# An antibody Fv on a bacterial glutaredoxin, mutation by mutation

The target is a glutaredoxin from Gammaproteobacteria, a member of a family of small thiol-disulfide redox proteins; the sequence shown may be one domain of it. The binder is an antibody Fv, a heavy and a light variable domain. Every structure here is a model, and every effect on binding is a computed estimate that no experiment has tested.

Target sequence: MPRYILDESKIHPRIQSTVENSFREVVEEVISMVEKEPVVVIGMAGNPNCKRACKILDKQKKAYRYVEYGSYLKEWRKRNALKMWTGWKTFPMVFIDGILIGGAEDLKKWGQGE

Starting design, heavy then light: VH: EVQLQESGPSLVKPSQTLSLTCSVTGDSNNFVLWNWIRKFPGNKLEYMGYIIFGEYTRYNPSLESRISITRDTSKNQYYLQLNSVTTEDTATYFCARQDVFTLDMYWGQGTTLTVSS VL: QAVVTQESALTTSPGETVTLTCRSSTGPEALRNYLNWVQEKPDHLFTGLIGGTSNRVPGVPARFSGSLIGDKAALTITGAQTEDEAIYFCALLYNRLWVFGGGTKLTVL

Backbone model:
């Protein structure tokens, strides 16, 4: 069952442009990145789980792309747009082969499974 | 310790479907791409495509209309299907295990397939 | 659309250092992290040597190393041995698919 997303037909025309364009460029930037790079980690400064995800990858000498969108109080609107796009409400967001697998704990579990 | 062995017919007629199996034994990691690669007579390699997480695939655009890569989780096997073959599909076919992070690639032994009437 | 180009043949002698190169029509950016080297010996015996441009695959002899030289990826064999006579392919990961070069036939005399 897919997650709930409000149908475009239920958004009043007067505000449709505002909704469509709110931080659209941030989402488009990440979409392009995850399409091009095998491993992408989207994070934020000062987040322990973002550090943990990077440590897991660094320990295995893995090539990956890491991008930060602000810190706790900075750029929260950009991070909110990314959460609304993905449905994943915490950082990091770990993408492998363009596929969101979750955060640091999920990365750890997948690495331990095989 | 991880072993890969390709198997399938050595001869297929034009217009038929080629079906090959990659049998995997030993430990395997979930962060592994299972690739298919073929080598033509004359030393030319062509990358065919991969499967990851048992269901996500990406194919060489030149083959996209004819190729399918699938997995049977119960048998730890990966399959290559190539439809509507011609004599130009004559090659040695390899499966290869690729670590997503290091990009290290471990090749199978290969299986030679001839397409001929 | 990527085209990956290698020398067609090189000759060296035992004990010498030889460098094979690999260039991409897409430019050098992808070569920094996404170039593999693989060795083919007789009877279709393929062995991955280098992953991610510079990382030696576990079990590969230390005389093999991967690097960037200018705008090219390079495989260097320091102190070549007679058993290194083989065909060497580079492979570039581009848009999540591998693009192979034409291979370099290395002769060790």
């Amino acid at each position: 069952m897919p997650r709930y997303i409000l149908d475009e037909s239920k958004i009043h025309p007067r505000i449709q442009s505002t909704v469509e364009n709110s931080f659209r460029e941030v989402v488009e930037e990440v979409i392009s990145m995850v399409e091009k790079e095998p491993v992408v980690v989207i994070g934020m400064a000062g987040n322990p789980n973002c550090k943990r995800a990077c440590k897991i990858l660094d320990k295995q000498k893995k090539a990956y792309r890491y991008v930060e969108y602000g810190s706790y109080l900075k750029e929260w609107r950009k991070r909110n747009a990314l959460k609304m796009w993905t449905g994943w409400k915490t950082f990091p967001m770990v993408f492998i082969d363009g596929i969101l697998i979750g955060g640091a704990e999920d990365l750890k579990k997948w690495g331990q499974g095989e | 310790e991880v072993q890969l062995q390709e198997s399938g017919p050595s001869l297929v007629k034009p217009s038929q479907t080629l079906s090959l199996t990659c049998s995997v034994t030993g430990d395997s990691n979930n962060f592994v791409l299972w690739n298919w690669i073929r080598k033509f007579p004359g030393n030319k390699l062509e990358y065919m495509g991969y499967i990851i997480f048992g269901e996500y695939t990406r194919y060489n655009p030149s083959l996209e209309s004819r190729i399918s890569i699938t997995r049977d989780t119960s048998k730890n096997q990966y399959y290559l299907q190539l439809n509507s073959v011609t004599t130009e599909d004559t090659a040695t076919y390899f499966c290869a295990r690729q670590d997503v992070f290091t990009l290290d690639m471990y090749w199978g032994q290969g299986t030679t397939l001839t397409v001929s009437s | 659309q990527a085209v990956v180009t290698q020398e067609s043949a090189l000759t060296t002698s035992p004990g010498e250092t030889v460098t094979l190169t690999c260039r991409s029509s897409t430019g050098p950016e992808a070569l920094r992290n996404y170039l593999n080297w693989v060795q083919e010996k007789p009877d279709h015996l393929f062995t991955g040597l280098i992953g991610g441009t510079s990382n030696r695959v576990p079990g590969v002899p230390a005389r093999f190393s991967g690097s960037l030289i200018g705008d090219k990826a390079a495989l260097t064999i320091t102190g070549a041995q007679t058993e290194d006579e083989a065909i060497y392919f580079c492979a570039l990961l581009y848009n999540r698919l591998w693009v192979f070069g034409g291979g370099t036939k290395l002769t060790v005399l």

Residues are numbered sequentially along each chain, not by an antibody scheme.

The modelled site has a greasy part and a charged part. Heavy F31 and F53 cover target I96, I101 and W110, with F31 also reaching L107 and G111 and F53 reaching I99, where heavy Y56 joins it. Heavy V100 sits on I96, and heavy F101 fits among V39, L57 and K62. Around this lie the charges: heavy R58 pairs with target E35, heavy D99 with K62, and light R96 with both E35 and D97. Heavy Y50 hydrogen-bonds to D97, beside heavy I52, and light Y34 hydrogen-bonds to E37.

Each trial below is compared with the incumbent, the best design so far.

## Trial 1: heavy N29S

Heavy N29, in CDR-H1, makes only slight contact with target W110. The N29S variant should bind the target about as well as the incumbent, by this prediction, and it is not adopted. S29 has no lasting contact with the target. Swapping one small polar residue for another at the rim probably changes little.

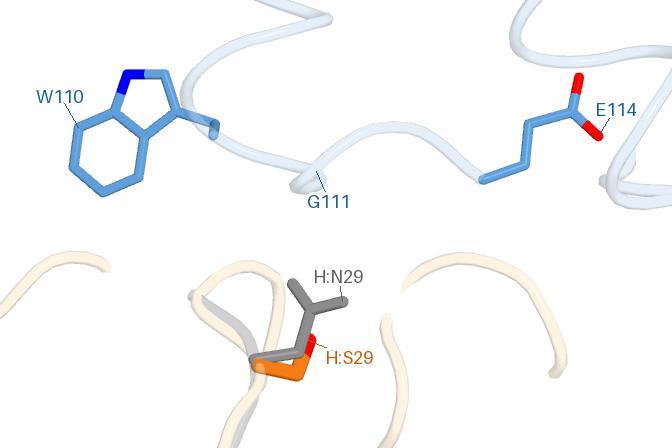
Close-up of heavy N29S with target W110, G111 and E114; the old side chain is gray, the new one orange and the target blue. Only one of the repeated predictions is pictured each time, with dashes for its possible hydrogen bonds; only those that persist from model to model count as bonds in the text.

## Trial 2: heavy F53D

Heavy F53, in CDR-H2, lies against target I96, I99, I101 and W110. Predicted binding to the target after F53D: reduced, tentatively. The incumbent stays. The model cannot place the mutant reliably, so D53's contacts can't be read. A likely reason is that a charged carboxylate is a poor replacement for an aromatic ring on a hydrophobic surface.

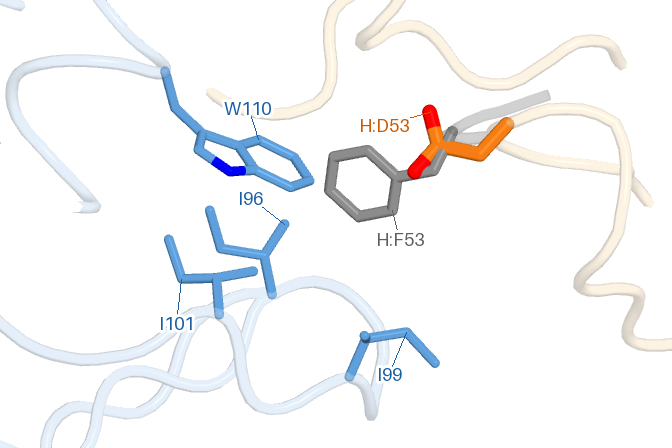
Close-up of heavy F53D with target I96, I99, I101 and W110.

## Trial 3: light N95Y

Light N95, in CDR-L3, has no lasting contact with the target. Introducing N95Y into the binder increases its predicted affinity for the target, and the incumbent now carries light Y95.

Y95 lies against target E35 and K36. Nearby, light Y34 now packs on E37, light L93 on P38 and heavy L33 on D97, while light R96 gives up its salt bridge to D97. Presumably the larger aromatic side chain covers surface that asparagine left open.

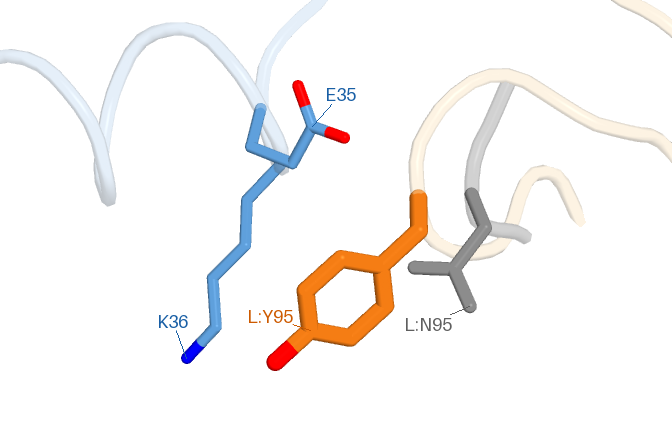
Close-up of light N95Y with target E35 and K36.

## Trial 4: heavy N30D

Heavy N30, in CDR-H1, packs on target W110. N30D is predicted to be binding-neutral, and the incumbent is kept. D30 still packs on W110. Around it, heavy F101 gains L107, while F31 loses L107 and F53 loses W110. The retained W110 contact may explain why the added charge matters so little.

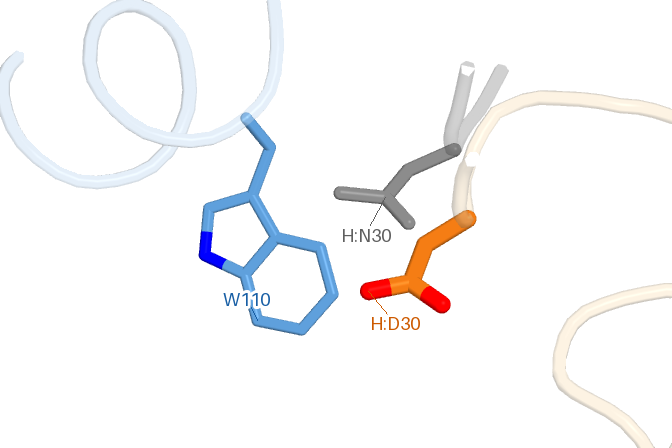
Close-up of heavy N30D with target W110.

## Trial 5: light Y95L

This mutation revisits light Y95, which packs on target E35 and K36. Following Y95L, this binder is predicted to bind the target less tightly, so Y95 stays.

L95 only grazes E35 and K36. Light R96 recovers its salt bridge to D97 but loses its hydrogen bond to the backbone of V34. Leucine is hydrophobic too, so the likelier shortfall is its smaller size and missing ring.

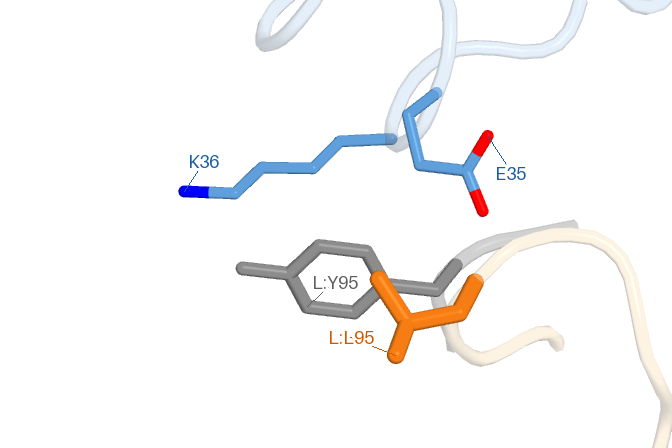
Close-up of light Y95L with target E35 and K36.

## Trial 6: heavy N30Q

Heavy N30 again starts out packed on target W110. The N30Q variant should, on this estimate, bind the target about as well as the incumbent, which remains in place. Q30 keeps the W110 contact. Glutamine has the same amide group on a slightly longer chain, so a small effect is unsurprising.

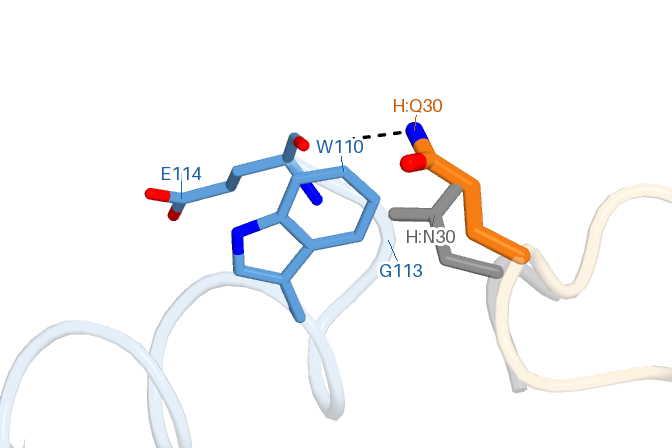
Close-up of heavy N30Q with target W110, G113 and E114.

## Trial 7: heavy N29S

The first mutation returns, now alongside light Y95. In this incumbent, heavy N29 has no lasting contact with the target. Predicted binding to the target after N29S: unchanged, tentatively. The mutation is not carried forward. S29 makes no lasting contact either, which fits a position with little direct role.

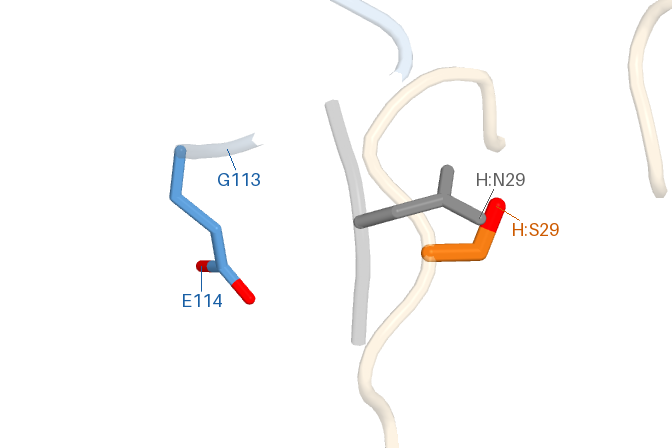
Close-up of heavy N29S with target G113 and E114.

## Trial 8: heavy N29L/R58S

Two heavy-chain mutations come together. N29 has no lasting target contact, whereas R58, in CDR-H2, forms a salt bridge with target E35. Introducing N29L/R58S into the binder decreases its predicted affinity for the target by a large margin, and neither mutation is kept.

The complex is no longer modelled with confidence, so the new contacts are unknown. Serine cannot replace arginine's charge, which is a plausible cause, but the pair was not separated and L29 may contribute.

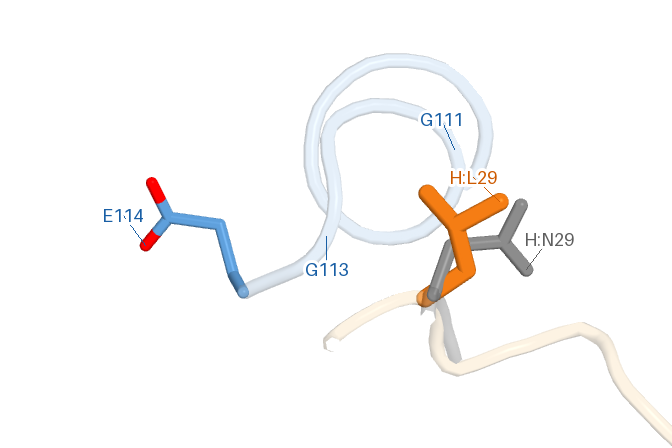
Close-up of heavy N29L with target G111, G113 and E114.

## Trial 9: heavy R58Y/F101M

R58 is again paired with target E35, and heavy F101, in CDR-H3, packs on V39, L57, K62 and I96. R58Y/F101M is predicted to be a large loss for binding, and the incumbent holds.

Once more the pose is too uncertain for contacts to be read. The pair removes both a positive charge and an aromatic ring, and either loss could matter; this trial cannot say which.

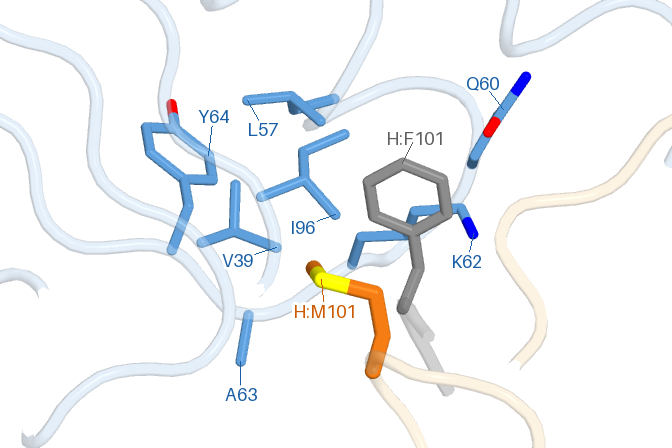
Close-up of heavy F101M with target V39, L57, Q60, K62, A63, Y64 and I96.

## Trial 10: heavy N30R

Heavy N30 packs on target W110. Following N30R, this binder is predicted to bind the target about as tightly as the incumbent, so N30 remains.

R30 keeps W110, adds packing on E114 and hydrogen-bonds to that residue's backbone. The backbone of heavy F101 also gains a hydrogen bond to K62. The contacts alone don't explain why these additions bring no predicted benefit.

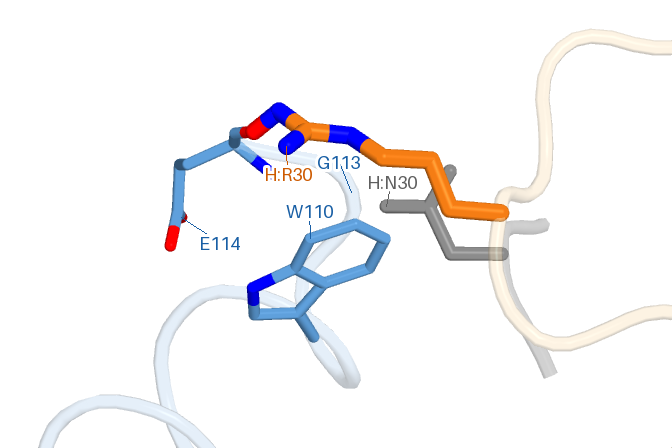
Close-up of heavy N30R with target W110, G113 and E114.

## Trial 11: heavy Y50H

Heavy Y50, in CDR-H2, packs on target D97 in the incumbent, without the hydrogen bond seen in the starting design. The Y50H variant should bind the target much more tightly than the incumbent, according to the prediction. Heavy H50 joins light Y95 in the new incumbent.

H50 both packs on D97 and hydrogen-bonds to it. Light R96 regains its salt bridge to D97, while heavy L33 loses its packing there. Histidine is polar and can carry a positive charge, which probably suits an aspartate neighbor.

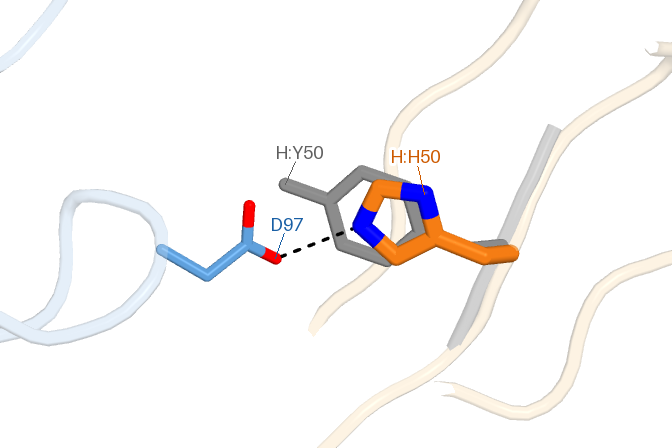
Close-up of heavy Y50H with target D97.

## Trial 12: heavy F101W

Heavy F101 packs on target V39, L57, K62 and I96. Predicted binding to the target after F101W: reduced, tentatively. F101 stays.

W101 keeps all four contacts and adds L107, so the contact list does not account for the loss. Tryptophan's extra bulk may fit this site less comfortably, though that is only a guess.

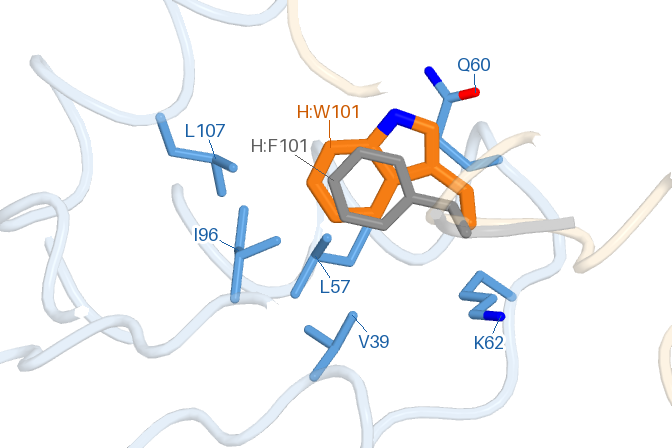
Close-up of heavy F101W with target V39, L57, Q60, K62, I96 and L107.

## Trial 13: heavy N30V/light R96L

One mutation falls in each chain. Heavy N30 packs on target W110 and hydrogen-bonds to its backbone. Light R96, in CDR-L3, forms salt bridges with E35 and D97, hydrogen-bonds to the backbone of V34, E35 and D97, and packs on E37, P38 and D97. Introducing N30V/R96L into the binder increases its predicted affinity for the target, and both mutations are carried forward.

V30 still packs on W110. L96 gives up the polar bonds but packs on E35, K36, E37, P38 and D97. Heavy R58 switches its salt bridge from E35 to D97, and heavy L33 packs on D97 again. R58 may offset the charge lost at light 96, but the gain belongs to the pair, not to either mutation alone.

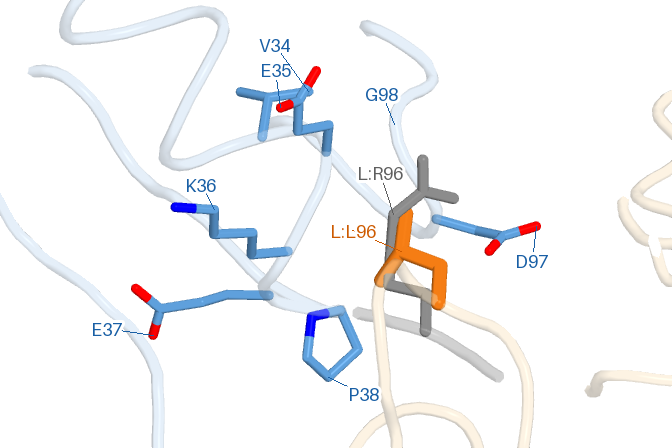
Close-up of light R96L with target V34, E35, K36, E37, P38, D97 and G98.

## Trial 14: heavy I52N/F101S

Heavy I52, in CDR-H2, packs on target D97, and F101 packs on V39, L57, K62 and I96. I52N/F101S is predicted to be a loss for binding, and neither mutation is retained.

N52 hydrogen-bonds to D97. S101 hydrogen-bonds to K62 and packs on it, with a backbone-to-backbone hydrogen bond to A63, but V39, L57 and I96 lose their partner. Heavy F53 also loses I99. Serine is probably too small and polar to replace phenylalanine here, although I52N may share the blame.

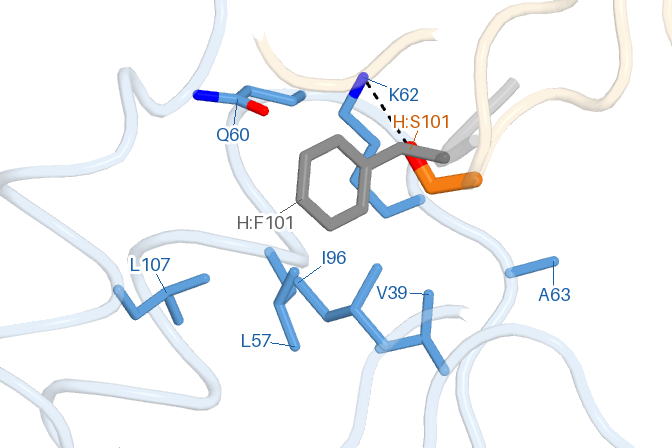
Close-up of heavy F101S with target V39, L57, Q60, K62, A63, I96 and L107.

## Trial 15: heavy L33M/T102I

Heavy L33, in CDR-H1, packs on target D97, and heavy T102, in CDR-H3, brushes Q60 and K62. Following L33M/T102I, this binder is predicted to bind the target about as tightly as the incumbent, which stays.

M33 has only a marginal contact with D97, and I102 has no lasting one, while heavy V100 gains packing on V39. That gain may balance the small losses.

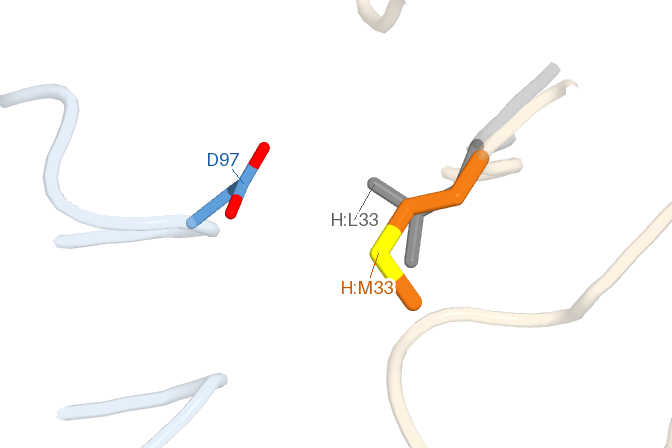
Close-up of heavy L33M with target D97.

## Trial 16: heavy F53I/light Y95K

Heavy F53 packs on target I96, I99, I101 and W110, and light Y95 on E35 and K36. The F53I/Y95K variant should bind the target far less tightly than the incumbent, on the computed estimate. Both aromatic residues stay.

I53 keeps only W110, and K95 has just a faint contact with E35. Each mutation replaces an aromatic ring and loses contact, so both may contribute, in unknown shares.

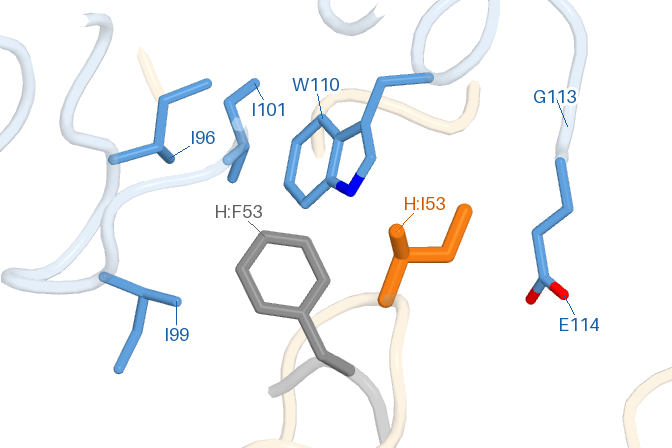
Close-up of heavy F53I with target I96, I99, I101, W110, G113 and E114.

## Trial 17: heavy N29D

Heavy N29 has no lasting contact with the target. Predicted binding to the target after N29D: unchanged, tentatively. N29 is kept. D29 makes no lasting contact either, so its negative charge probably has little to act on.

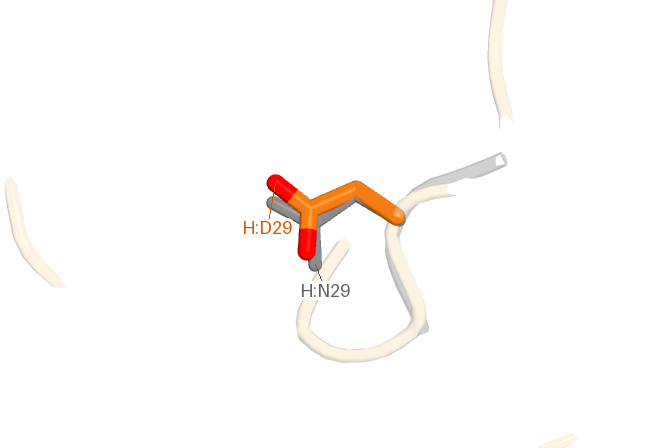
Close-up of heavy N29D, with no target residue close enough to be drawn.

## Trial 18: light N33H

Light N33, in CDR-L1, just reaches target A63. Introducing N33H into the binder leaves its predicted affinity for the target about the same, and the mutation is not adopted. H33 has no lasting target contact. Losing so slight a touch would be expected to cost little.

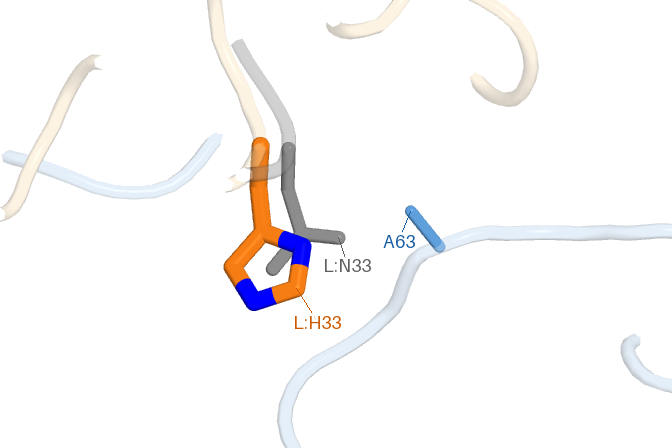
Close-up of light N33H with target A63.

## The final design

The best design overall is the incumbent from trial 13. It carries heavy N30V and Y50H with light N95Y and R96L, and is predicted to bind far more tightly than the starting design. Its modelled interface is confident.

Final design, heavy then light: VH: EVQLQESGPSLVKPSQTLSLTCSVTGDSNVFVLWNWIRKFPGNKLEYMGHIIFGEYTRYNPSLESRISITRDTSKNQYYLQLNSVTTEDTATYFCARQDVFTLDMYWGQGTTLTVSS VL: QAVVTQESALTTSPGETVTLTCRSSTGPEALRNYLNWVQEKPDHLFTGLIGGTSNRVPGVPARFSGSLIGDKAALTITGAQTEDEAIYFCALLYYLLWVFGGGTKLTVL

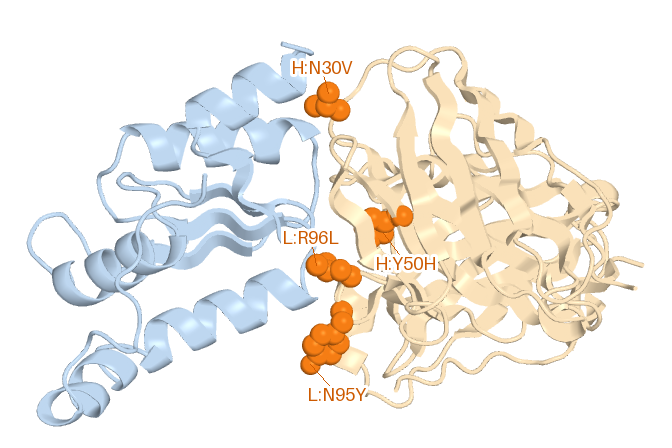
The whole final complex, with the target pale blue, the binder pale orange and the side chains that differ from the start shown as orange spheres.

## What this target wants from a binder

The predictions favor aromatic side chains over the hydrophobic surface. Heavy F53 covers target I96, I99, I101 and W110; aspartate there is predicted to weaken binding, and isoleucine does so in company with another mutation. Heavy F101 serves V39, L57, K62 and I96. Tryptophan alone is predicted to be worse there, while methionine and serine appear only in losing pairs. Heavy F31 also makes broad contact with this surface, but was never varied.

Target D97 favors a polar partner that can hydrogen-bond, and histidine at heavy 50 is the clearest case. Keeping arginine at heavy 58 also looks prudent: it can pair with E35 or D97, and both pairs of mutations that removed it are predicted to do great harm, though neither isolates its role.

Beside E35 and K36, light 95 favors tyrosine over asparagine or leucine; lysine fares badly, but only in a pair. Next to it, leucine at light 96 works in the model alongside heavy V30 and with R58 turned toward D97. Whether it would help alone is unknown.

The rim is more forgiving. Heavy 30 tolerates aspartate, glutamine and arginine, and heavy 29 tolerates serine and aspartate, with little predicted change. The things to avoid are shrinking or charging the aromatic residues at the center, assuming that a bulkier ring or an extra contact must help, and giving up the arginine at heavy 58 without a replacement for its charge.